# Reading a nanobody interface on the translation inhibitor RaiA

The binder covers a helical face of its target: a greasy strip lined by charged and polar side chains. The target is bacterial ribosome-associated translation inhibitor RaiA, and the binder is a nanobody. Every structure and every outcome described here was computed, not measured in a laboratory.

Target sequence: MKLTITSRHFKAGEELESLVREALEHVRSFHDGVIGADVVLERANNACSAEFVLKLNGKTLVAKETAEDFFKAIHGAREALVRQIRKLKTKEQRWER

Starting nanobody: QVQLVESGGGLVQAGGSLRLSCAASRRIDNIAAMAWFRQAPGKEREFVAKIYWFAGITTYGDSVKGRFTISRDKGKNTVYLQMDSLKPEDTAVYYCAASEHFPFSVSPETFDYWGQGTQVTVSS

This is the structural model for those sequences.
């Protein structure tokens, strides 16, 4: 899987990058068509945001979450992506049959 | 509702090896990480190793880095700890732990499920 992590206005440590990778591998476990992701992490005052741009064959899914810390922001973005993937797989199954 | 069951503990001479296993009683759907902790008599639980469940990314305590290896088998809901070059100071009860949330620290309170522990004794 091709992954880009961008940190705006701060330096992401190894633990934070590991969380992003774990979230994406969890999302990828729901759809084998995931080919890559662009992730932007941003800290501003007391807020942390995580934006995931997930690339599938011919499609893009986007989730952005803002929370009090990056653990919650990344967790929320992962959950939003999983919801979108489940919805996408339901459409794909109906279309293929 | 989920039970973690450790095995593989025992008595070993210094310089020896042991492999611990921890099986979950059923699949934990939202598992984020599994870990090993240890507790020697009269001491607090000490972080040993952690593995993120899906990516397999590992973190080790400084005292075991280079000697211990955590791994997992997702199909068997099992985490392992390979312990090499064992020292008497590795003597402790080893506990398996799991979390359904991203653990923001390596403190015991960030883990939701715990095993009963397995004794490891390293003689000189």

Numbering is sequential along each chain, not an antibody scheme. The target's greasy strip includes L16, L19, A23, F71 and I74. Around it lie acidic E15, E22 and E25, basic R21 and R78, and the polar or ionizable S18, H26, S29 and H75. In the starting model, the binder reached this face mainly through its second and third CDR loops. K50 formed a salt bridge with target E15, and F102 lay against L19, E22, A23, F71 and H75. Each trial below is compared with the incumbent, the best design up to that point.

## Trial 1: Y to R at position 52, F to L at position 54

Both mutations were in CDR2. Y52 hydrogen-bonded to target E15 and also touched S18, L19 and E22. F54 covered E22, E25, H26 and S29, and its backbone hydrogen-bonded to E22.

It seems that the variant with R52 and L54 binds the target far less strongly than the incumbent, which was kept. The model gave no placement of the new side chains that could be trusted. R52 might have been expected to suit the acidic surroundings, so charge does not explain the drop. The smaller, non-aromatic L54 may have covered less of the surface.

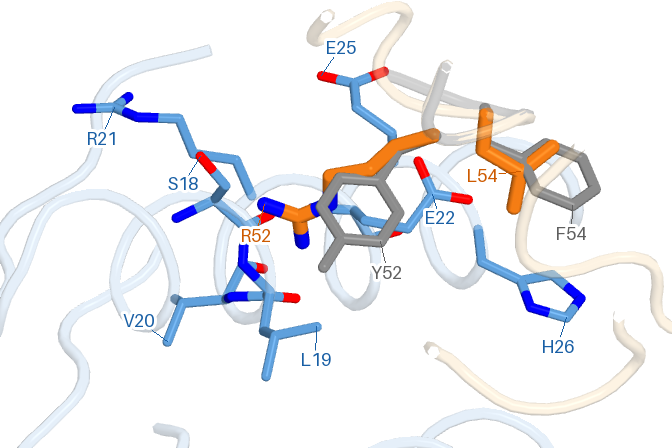
Close-up of Y to R at position 52 and F to L at position 54, with target residues including L19, E22, E25 and H26; old side chains are gray, new ones orange and target residues blue. Dashes in these pictures mark polar contacts in a single prediction; the text follows the consensus of the predictions, so the two can differ.

## Trial 2: Y to G at position 52, F to L at position 102

Y52 was again the residue bonded to target E15. F102, in CDR3, rested on L19, E22, A23, F71 and H75, joining the target's two helical stretches.

The short version for G52 with L102: likely much worse binding. The incumbent stayed in place. The new contacts could not be placed reliably. Both replacements are smaller than the aromatics they displaced, which may have left the greasy strip less well covered, but the trial cannot divide the blame.

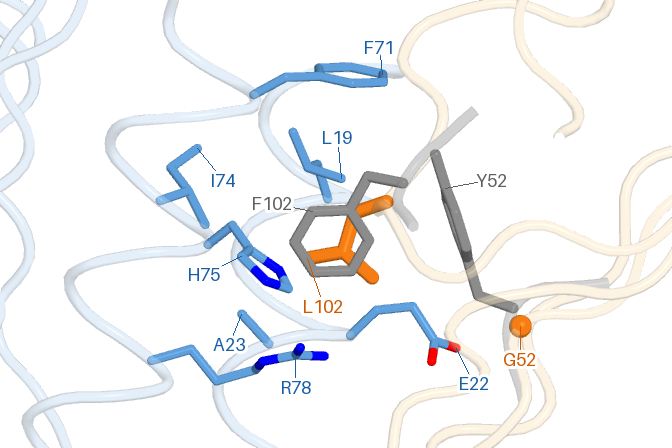
Close-up of Y to G at position 52 and F to L at position 102, with target residues including L19, E22, F71 and H75.

## Trial 3: D to R at position 29, G to R at position 56

These positions lay at the edge of the contact. D29, in CDR1, only brushed target H26, and G56, in CDR2, only brushed E22.

Computationally, the binder carrying R29 and R56 bound less favorably than the incumbent, which therefore remained. No dependable contacts emerged for either arginine. One possibility is that two bulky, charged side chains were hard to accommodate at the rim, even with acidic E22 nearby.

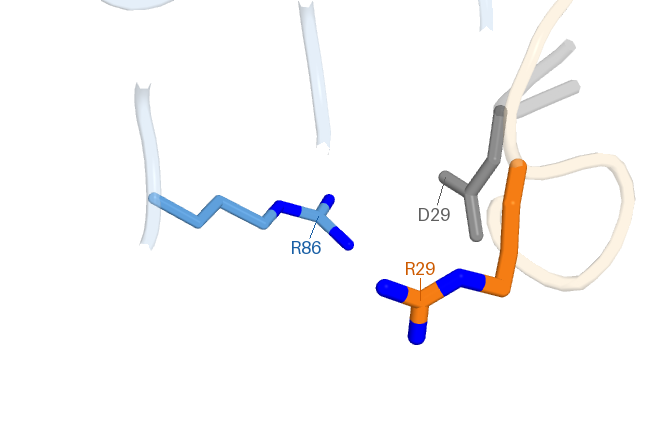
Close-up of D to R at position 29, with target residue R86.

## Trial 4: A to T at position 32, Y to L at position 52

A32, in CDR1, had a marginal contact with target E22. Y52 still had its hydrogen bond to E15 and its contacts with E15, S18, L19 and E22.

It seems that the variant with T32 and L52 binds the target far more strongly than the incumbent, and it became the new incumbent. L52 gave up E15 and the hydrogen bond but still lay against S18, L19 and E22, while T32 lightly reached R78 as well as E22. A compact, greasy side chain may suit the ground beside L19 better than a polar aromatic one, though T32 could have contributed.

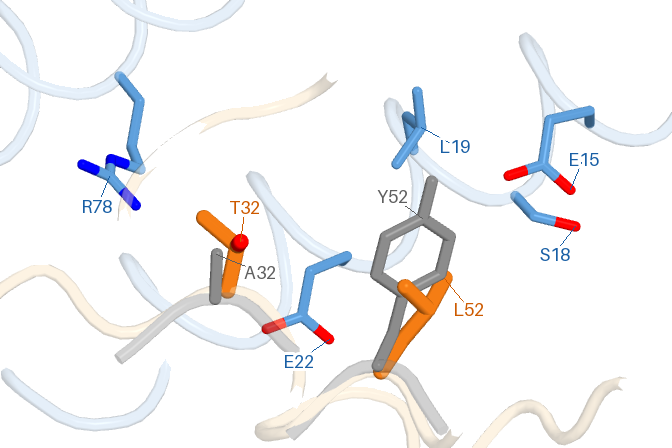
Close-up of A to T at position 32 and Y to L at position 52, with target residues E15, S18, L19, E22 and R78.

## Trial 5: W to P at position 53, F to V at position 54

The backbone of W53 hydrogen-bonded to target E22, as did that of its neighbor F54. The F54 ring also covered E22, E25, H26 and S29.

The short version for P53 with V54: likely much worse binding. The design from trial 4 was retained. The variant's contacts were too uncertain to read. V54 is smaller than phenylalanine and lacks its ring, so it may have covered this patch poorly, but the change at 53 is an equally open suspect.

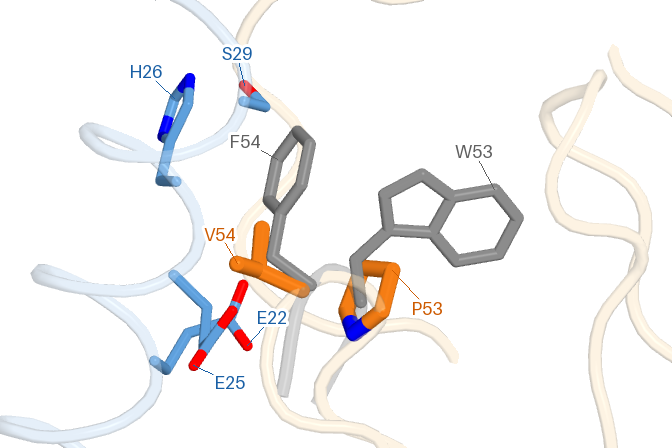
Close-up of W to P at position 53 and F to V at position 54, with target residues E22, E25, H26 and S29.

## Trial 6: I to V at position 31, F to P at position 102

I31, in CDR1, grazed target E22, H26 and R78. F102 now lay against L19, A23, F71, I74 and H75.

Computationally, the binder carrying V31 and P102 bound less favorably than the incumbent, so nothing was carried forward. P102 kept L19 and F71 but lost A23, I74 and H75, and V31 had no lasting contact. The smaller, non-aromatic residue at 102 probably covered less of the greasy strip.

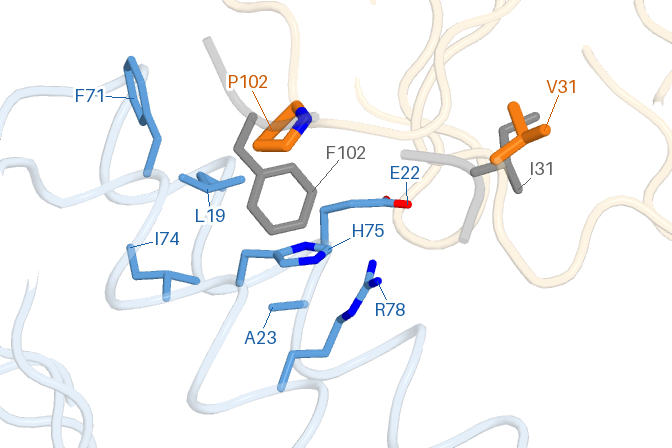
Close-up of I to V at position 31 and F to P at position 102, with target residues including L19, A23, F71, I74 and H75.

## Trial 7: F to N at position 54, P to F at position 103

F54 had its usual place over target E22, E25, H26 and S29. P103, in CDR3, made slight contact with E15 and F71.

It seems that the variant with N54 and F103 binds the target far less strongly than the incumbent, which held its place. The model was unsure where the new residues sat. N54 is small and polar, and may have been a poor substitute for a broad aromatic ring. F103 added bulk whose effect cannot be separated.

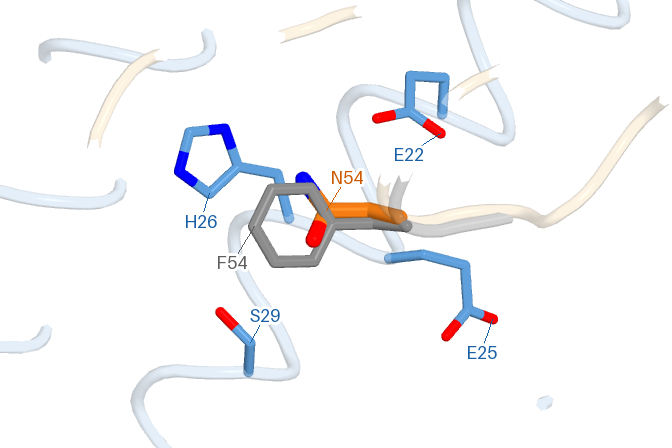
Close-up of F to N at position 54, with target residues E22, E25, H26 and S29.

## Trial 8: I to S at position 31, F to M at position 102

I31 made glancing contact with target E22, H26 and R78, while F102 covered L19, A23, F71, I74 and H75.

The short version for S31 with M102: likely much worse binding. The incumbent was unchanged. The new contacts remained unresolved. Methionine is greasy but not aromatic, so greasiness alone may not be enough at 102, although polar S31 might also have cost something.

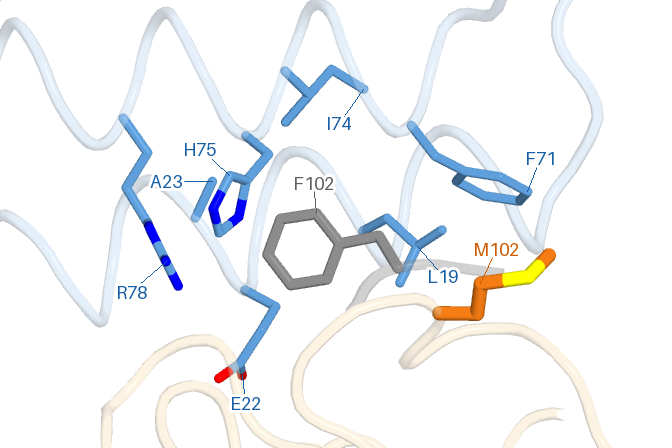
Close-up of I to S at position 31 and F to M at position 102, with target residues including L19, A23, F71, I74 and H75.

## Trial 9: N to Y at position 30, G to Y at position 56

N30, in CDR1, lightly touched target H26, R78 and E79. G56 was still just within reach of E22.

Computationally, the binder carrying Y30 and Y56 bound far less favorably than the incumbent, and both mutations were dropped. Neither tyrosine had a believable position. Large rings may have been too bulky for two sites that had made only light contact.

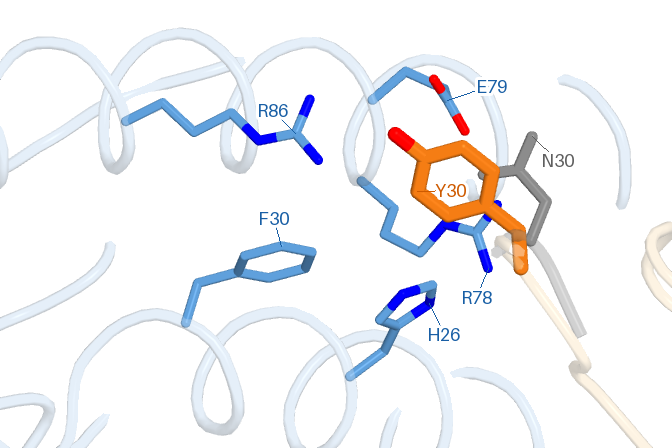
Close-up of N to Y at position 30, with target residues including H26, R78, E79 and R86.

## Trial 10: T to N at position 32, F to E at position 54

T32 had light contact with target E22 and R78. F54 covered E22, E25, H26 and S29.

It seems that the variant with N32 and E54 binds the target far less strongly than the incumbent, which stood. No reliable contacts were available for comparison. A negative charge at 54 would face acidic E22 and E25, so repulsion is a plausible cause, along with the lost ring.

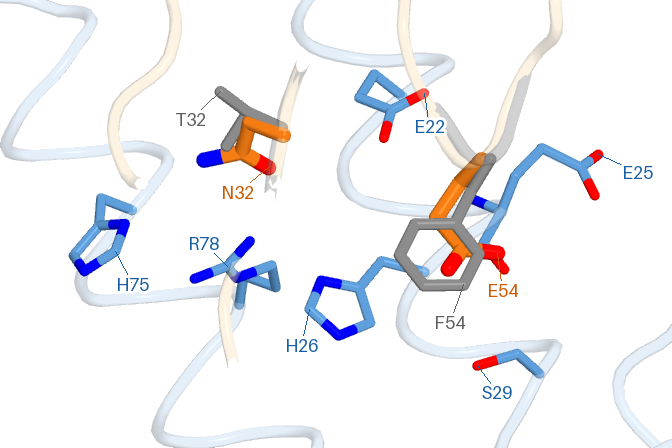
Close-up of T to N at position 32 and F to E at position 54, with target residues including E22, E25, H26 and R78.

## Trial 11: N to G at position 30, P to S at position 103

N30 touched target H26, R78 and E79 only lightly, and P103 did the same with E15 and F71.

The short version for G30 with S103: likely better binding. This variant became the incumbent. G30 still grazed H26 and R78 but not E79, while S103 exchanged its slight contact with E15 for one with L19 and kept F71. These shifts are too small to explain the gain, and the two mutations were not tested apart.

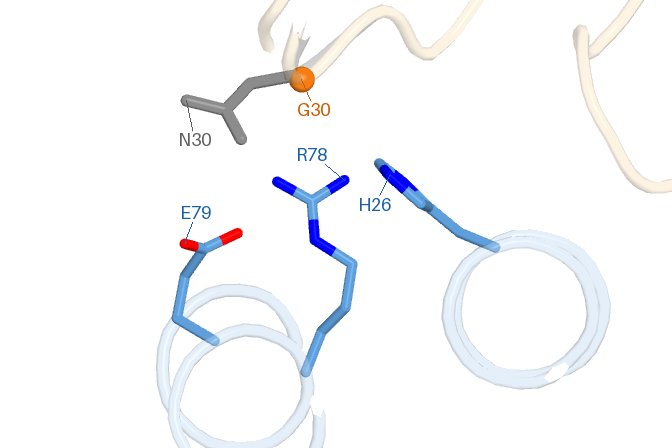
Close-up of N to G at position 30, with target residues H26, R78 and E79.

## Trial 12: L to Y at position 52, G to D at position 56

L52 lay against target S18, L19 and E22, and G56 was at the margin near E22.

Computationally, the binder carrying Y52 and D56 bound far less favorably than the incumbent, which was kept. Y52 held L19 and E22 but lost S18, D56 found no stable partner, and the W53 backbone hydrogen bond to E22 disappeared. Placing another negative charge near E22 may have hurt, though Y52 shares the suspicion.

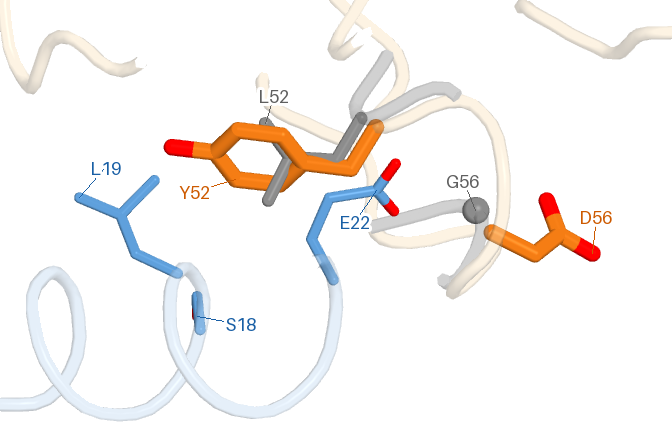
Close-up of L to Y at position 52 and G to D at position 56, with target residues S18, L19 and E22.

## Trial 13: G to I at position 30, T to L at position 32

G30 just met target H26 and R78, and T32 just met E22 and R78.

It seems that the variant with I30 and L32 binds the target far less strongly than the incumbent, so neither mutation was adopted. Their contacts could not be assigned with confidence. Two larger, greasy side chains may be ill suited to these charged and polar neighbors.

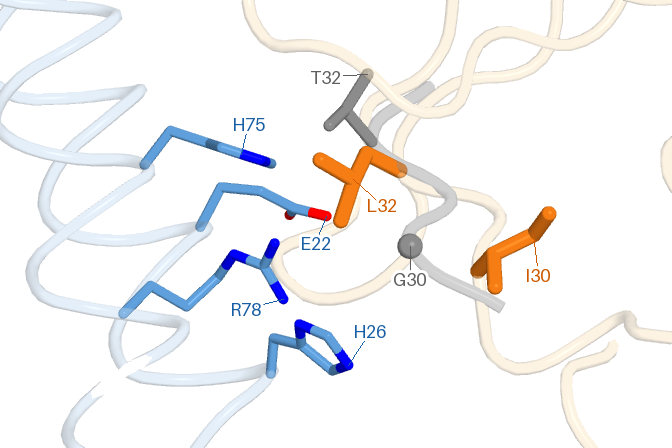
Close-up of G to I at position 30 and T to L at position 32, with target residues E22, H26, H75 and R78.

## Trial 14: G to D at position 30, L to H at position 52

G30 was lightly placed by target H26 and R78. L52 made firmer contact with S18, L19 and E22.

The short version for D30 with H52: likely much worse binding. The incumbent survived. The model offered no firm view of the altered contacts. Swapping greasy L52 for polar histidine may have weakened the fit beside L19, but D30 cannot be cleared.

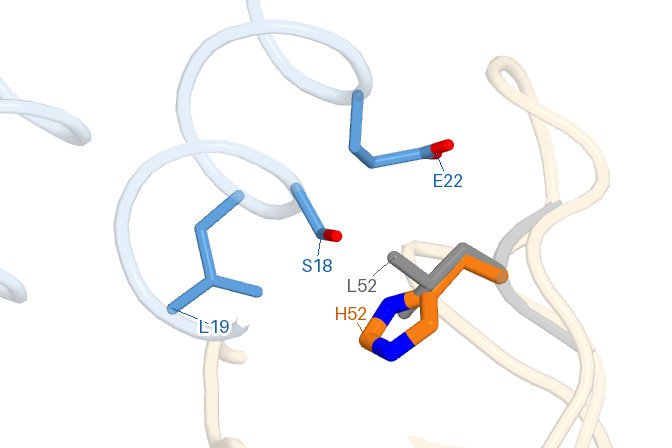
Close-up of L to H at position 52, with target residues S18, L19 and E22.

## Trial 15: L to F at position 52, F to L at position 102

L52 contacted target S18, L19 and E22. F102 spanned L19, E22, A23, F71, I74 and H75.

Computationally, the binder carrying F52 and L102 bound far less favorably than the incumbent, which stayed. F52 lost S18, while L102 lost A23, F71 and H75. The W53 backbone bond to E22 and A55's contact with R21 also went. The smaller residue at 102 likely covered less, while the larger one at 52 may have fitted poorly.

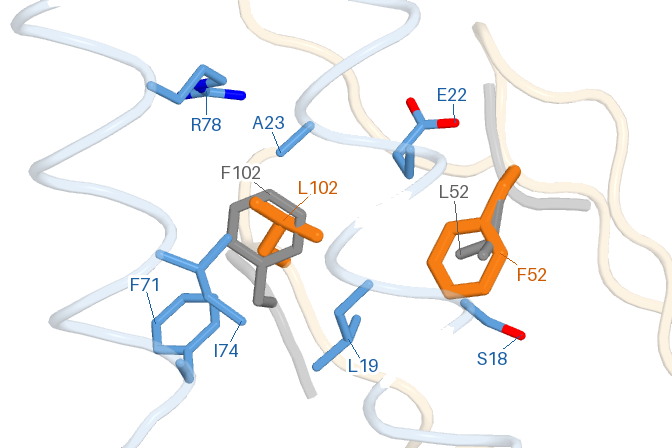
Close-up of L to F at position 52 and F to L at position 102, with target residues including S18, L19, A23, F71 and I74.

## Trial 16: F to I at position 104, E to S at position 109

F104, in CDR3, lay against target E15, L16, L19 and F71. E109, also in CDR3, had no lasting contact with the target.

It seems that the variant with I104 and S109 binds the target more strongly than the incumbent, and it took over that role. I104 kept E15, L19 and F71 but let go of L16, and S109 remained without a partner. The contacts do not account for the improvement. They show only that a smaller greasy residue can serve at 104.

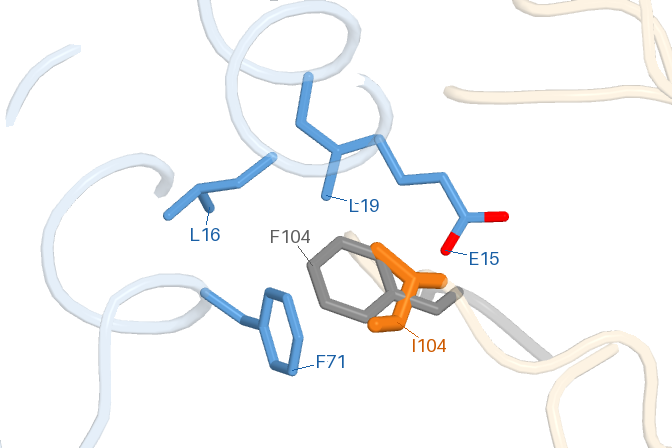
Close-up of F to I at position 104, with target residues E15, L16, L19 and F71.

## Trial 17: T to H at position 32, F to L at position 102

T32 skimmed target E22 and R78. F102 now reached L19, E22, A23, F71, I74, H75 and R78.

The short version for H32 with L102: likely much worse binding. The incumbent was retained. H32 gained hydrogen bonds to E22 and R78 and contact with H26, yet L102 kept only E22, I74 and H75, and the W53 backbone bond to E22 was lost. The new polar contacts evidently did not offset the other changes in the model, perhaps because leucine covered less of the greasy strip.

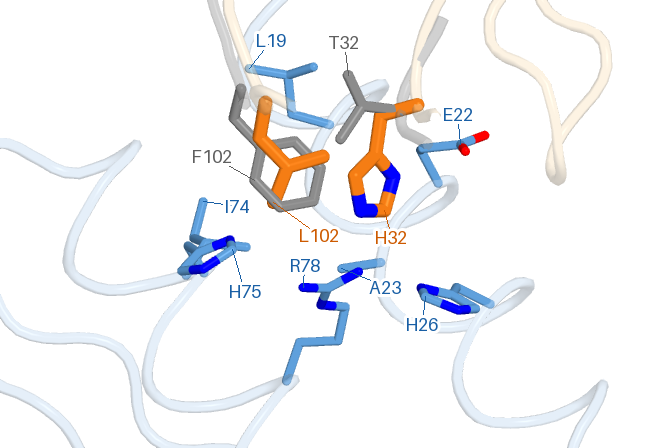
Close-up of T to H at position 32 and F to L at position 102, with target residues including L19, E22, F71's neighbor I74, H75 and R78.

## Trial 18: G to F at position 56, I to M at position 104

G56 was close to target E22 without much contact. I104 lay against E15, L19 and F71.

Computationally, the binder carrying F56 and M104 bound far less favorably than the incumbent, which was not replaced. F56 made no steady contact, and M104 regained L16 but lost L19. A bulky ring at 56 may have been hard to place, though the change at 104 could also matter.

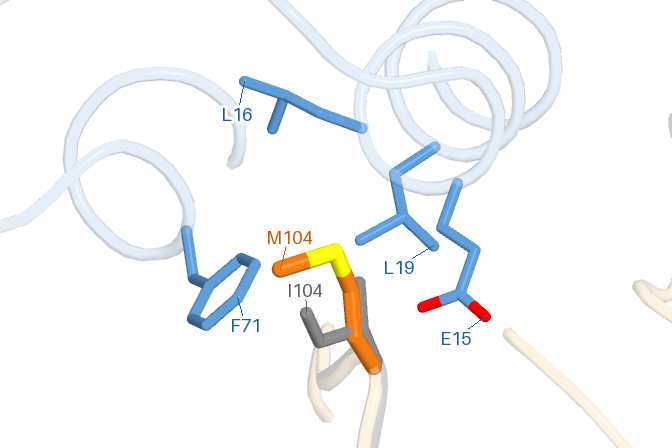
Close-up of I to M at position 104, with target residues E15, L16, L19 and F71.

## The overall best design

The best design was the variant from trial 16, with G30, T32, L52, S103, I104 and S109. It was predicted to bind far more strongly than the starting nanobody, and its modelled interface was confident.

Final design: QVQLVESGGGLVQAGGSLRLSCAASRRIDGITAMAWFRQAPGKEREFVAKILWFAGITTYGDSVKGRFTISRDKGKNTVYLQMDSLKPEDTAVYYCAASEHFSISVSPSTFDYWGQGTQVTVSS

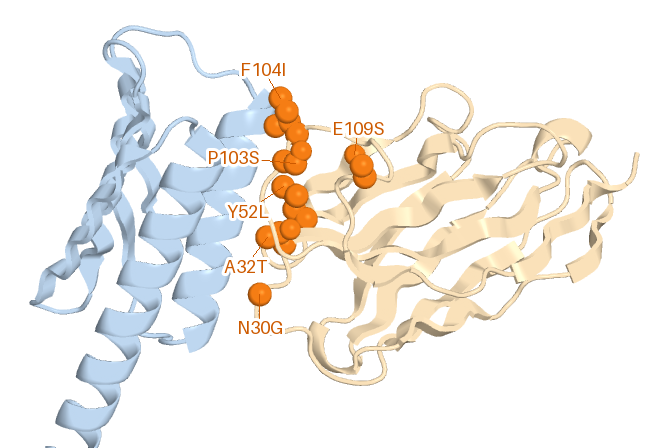
The whole final complex, with the target pale blue, the binder pale orange and the side chains that differ from the start shown as orange spheres.

## What this target wants from a binder

The predictions favor a broad aromatic side chain at binder position 102, spanning target L19, A23, F71, I74 and H75. Leucine, proline and methionine all fared worse there, though always alongside another mutation. They also favor phenylalanine at 54, over E22, E25, H26 and S29. Leucine, valine, asparagine and glutamate each came with a large predicted loss, again in pairs.

At 52, leucine beside L19 did best, and the tyrosine's hydrogen bond to E15 proved dispensable in the model. At 104, isoleucine was in the best design, but its separate effect is unknown. The backbones of W53, F54 and A55 hydrogen-bond to E22, so this stretch of CDR2 is best left undisturbed.

Glycine at 56 is worth keeping: arginine, tyrosine, aspartate and phenylalanine all appeared in losing pairs. At 30 and 32, the predictions favor small G30 and modest T32, with light contacts near H26, E22 and R78. What to avoid is extra bulk at these edges, negative charge facing E22 and E25, and trading the ring at 102 for new polar contacts elsewhere.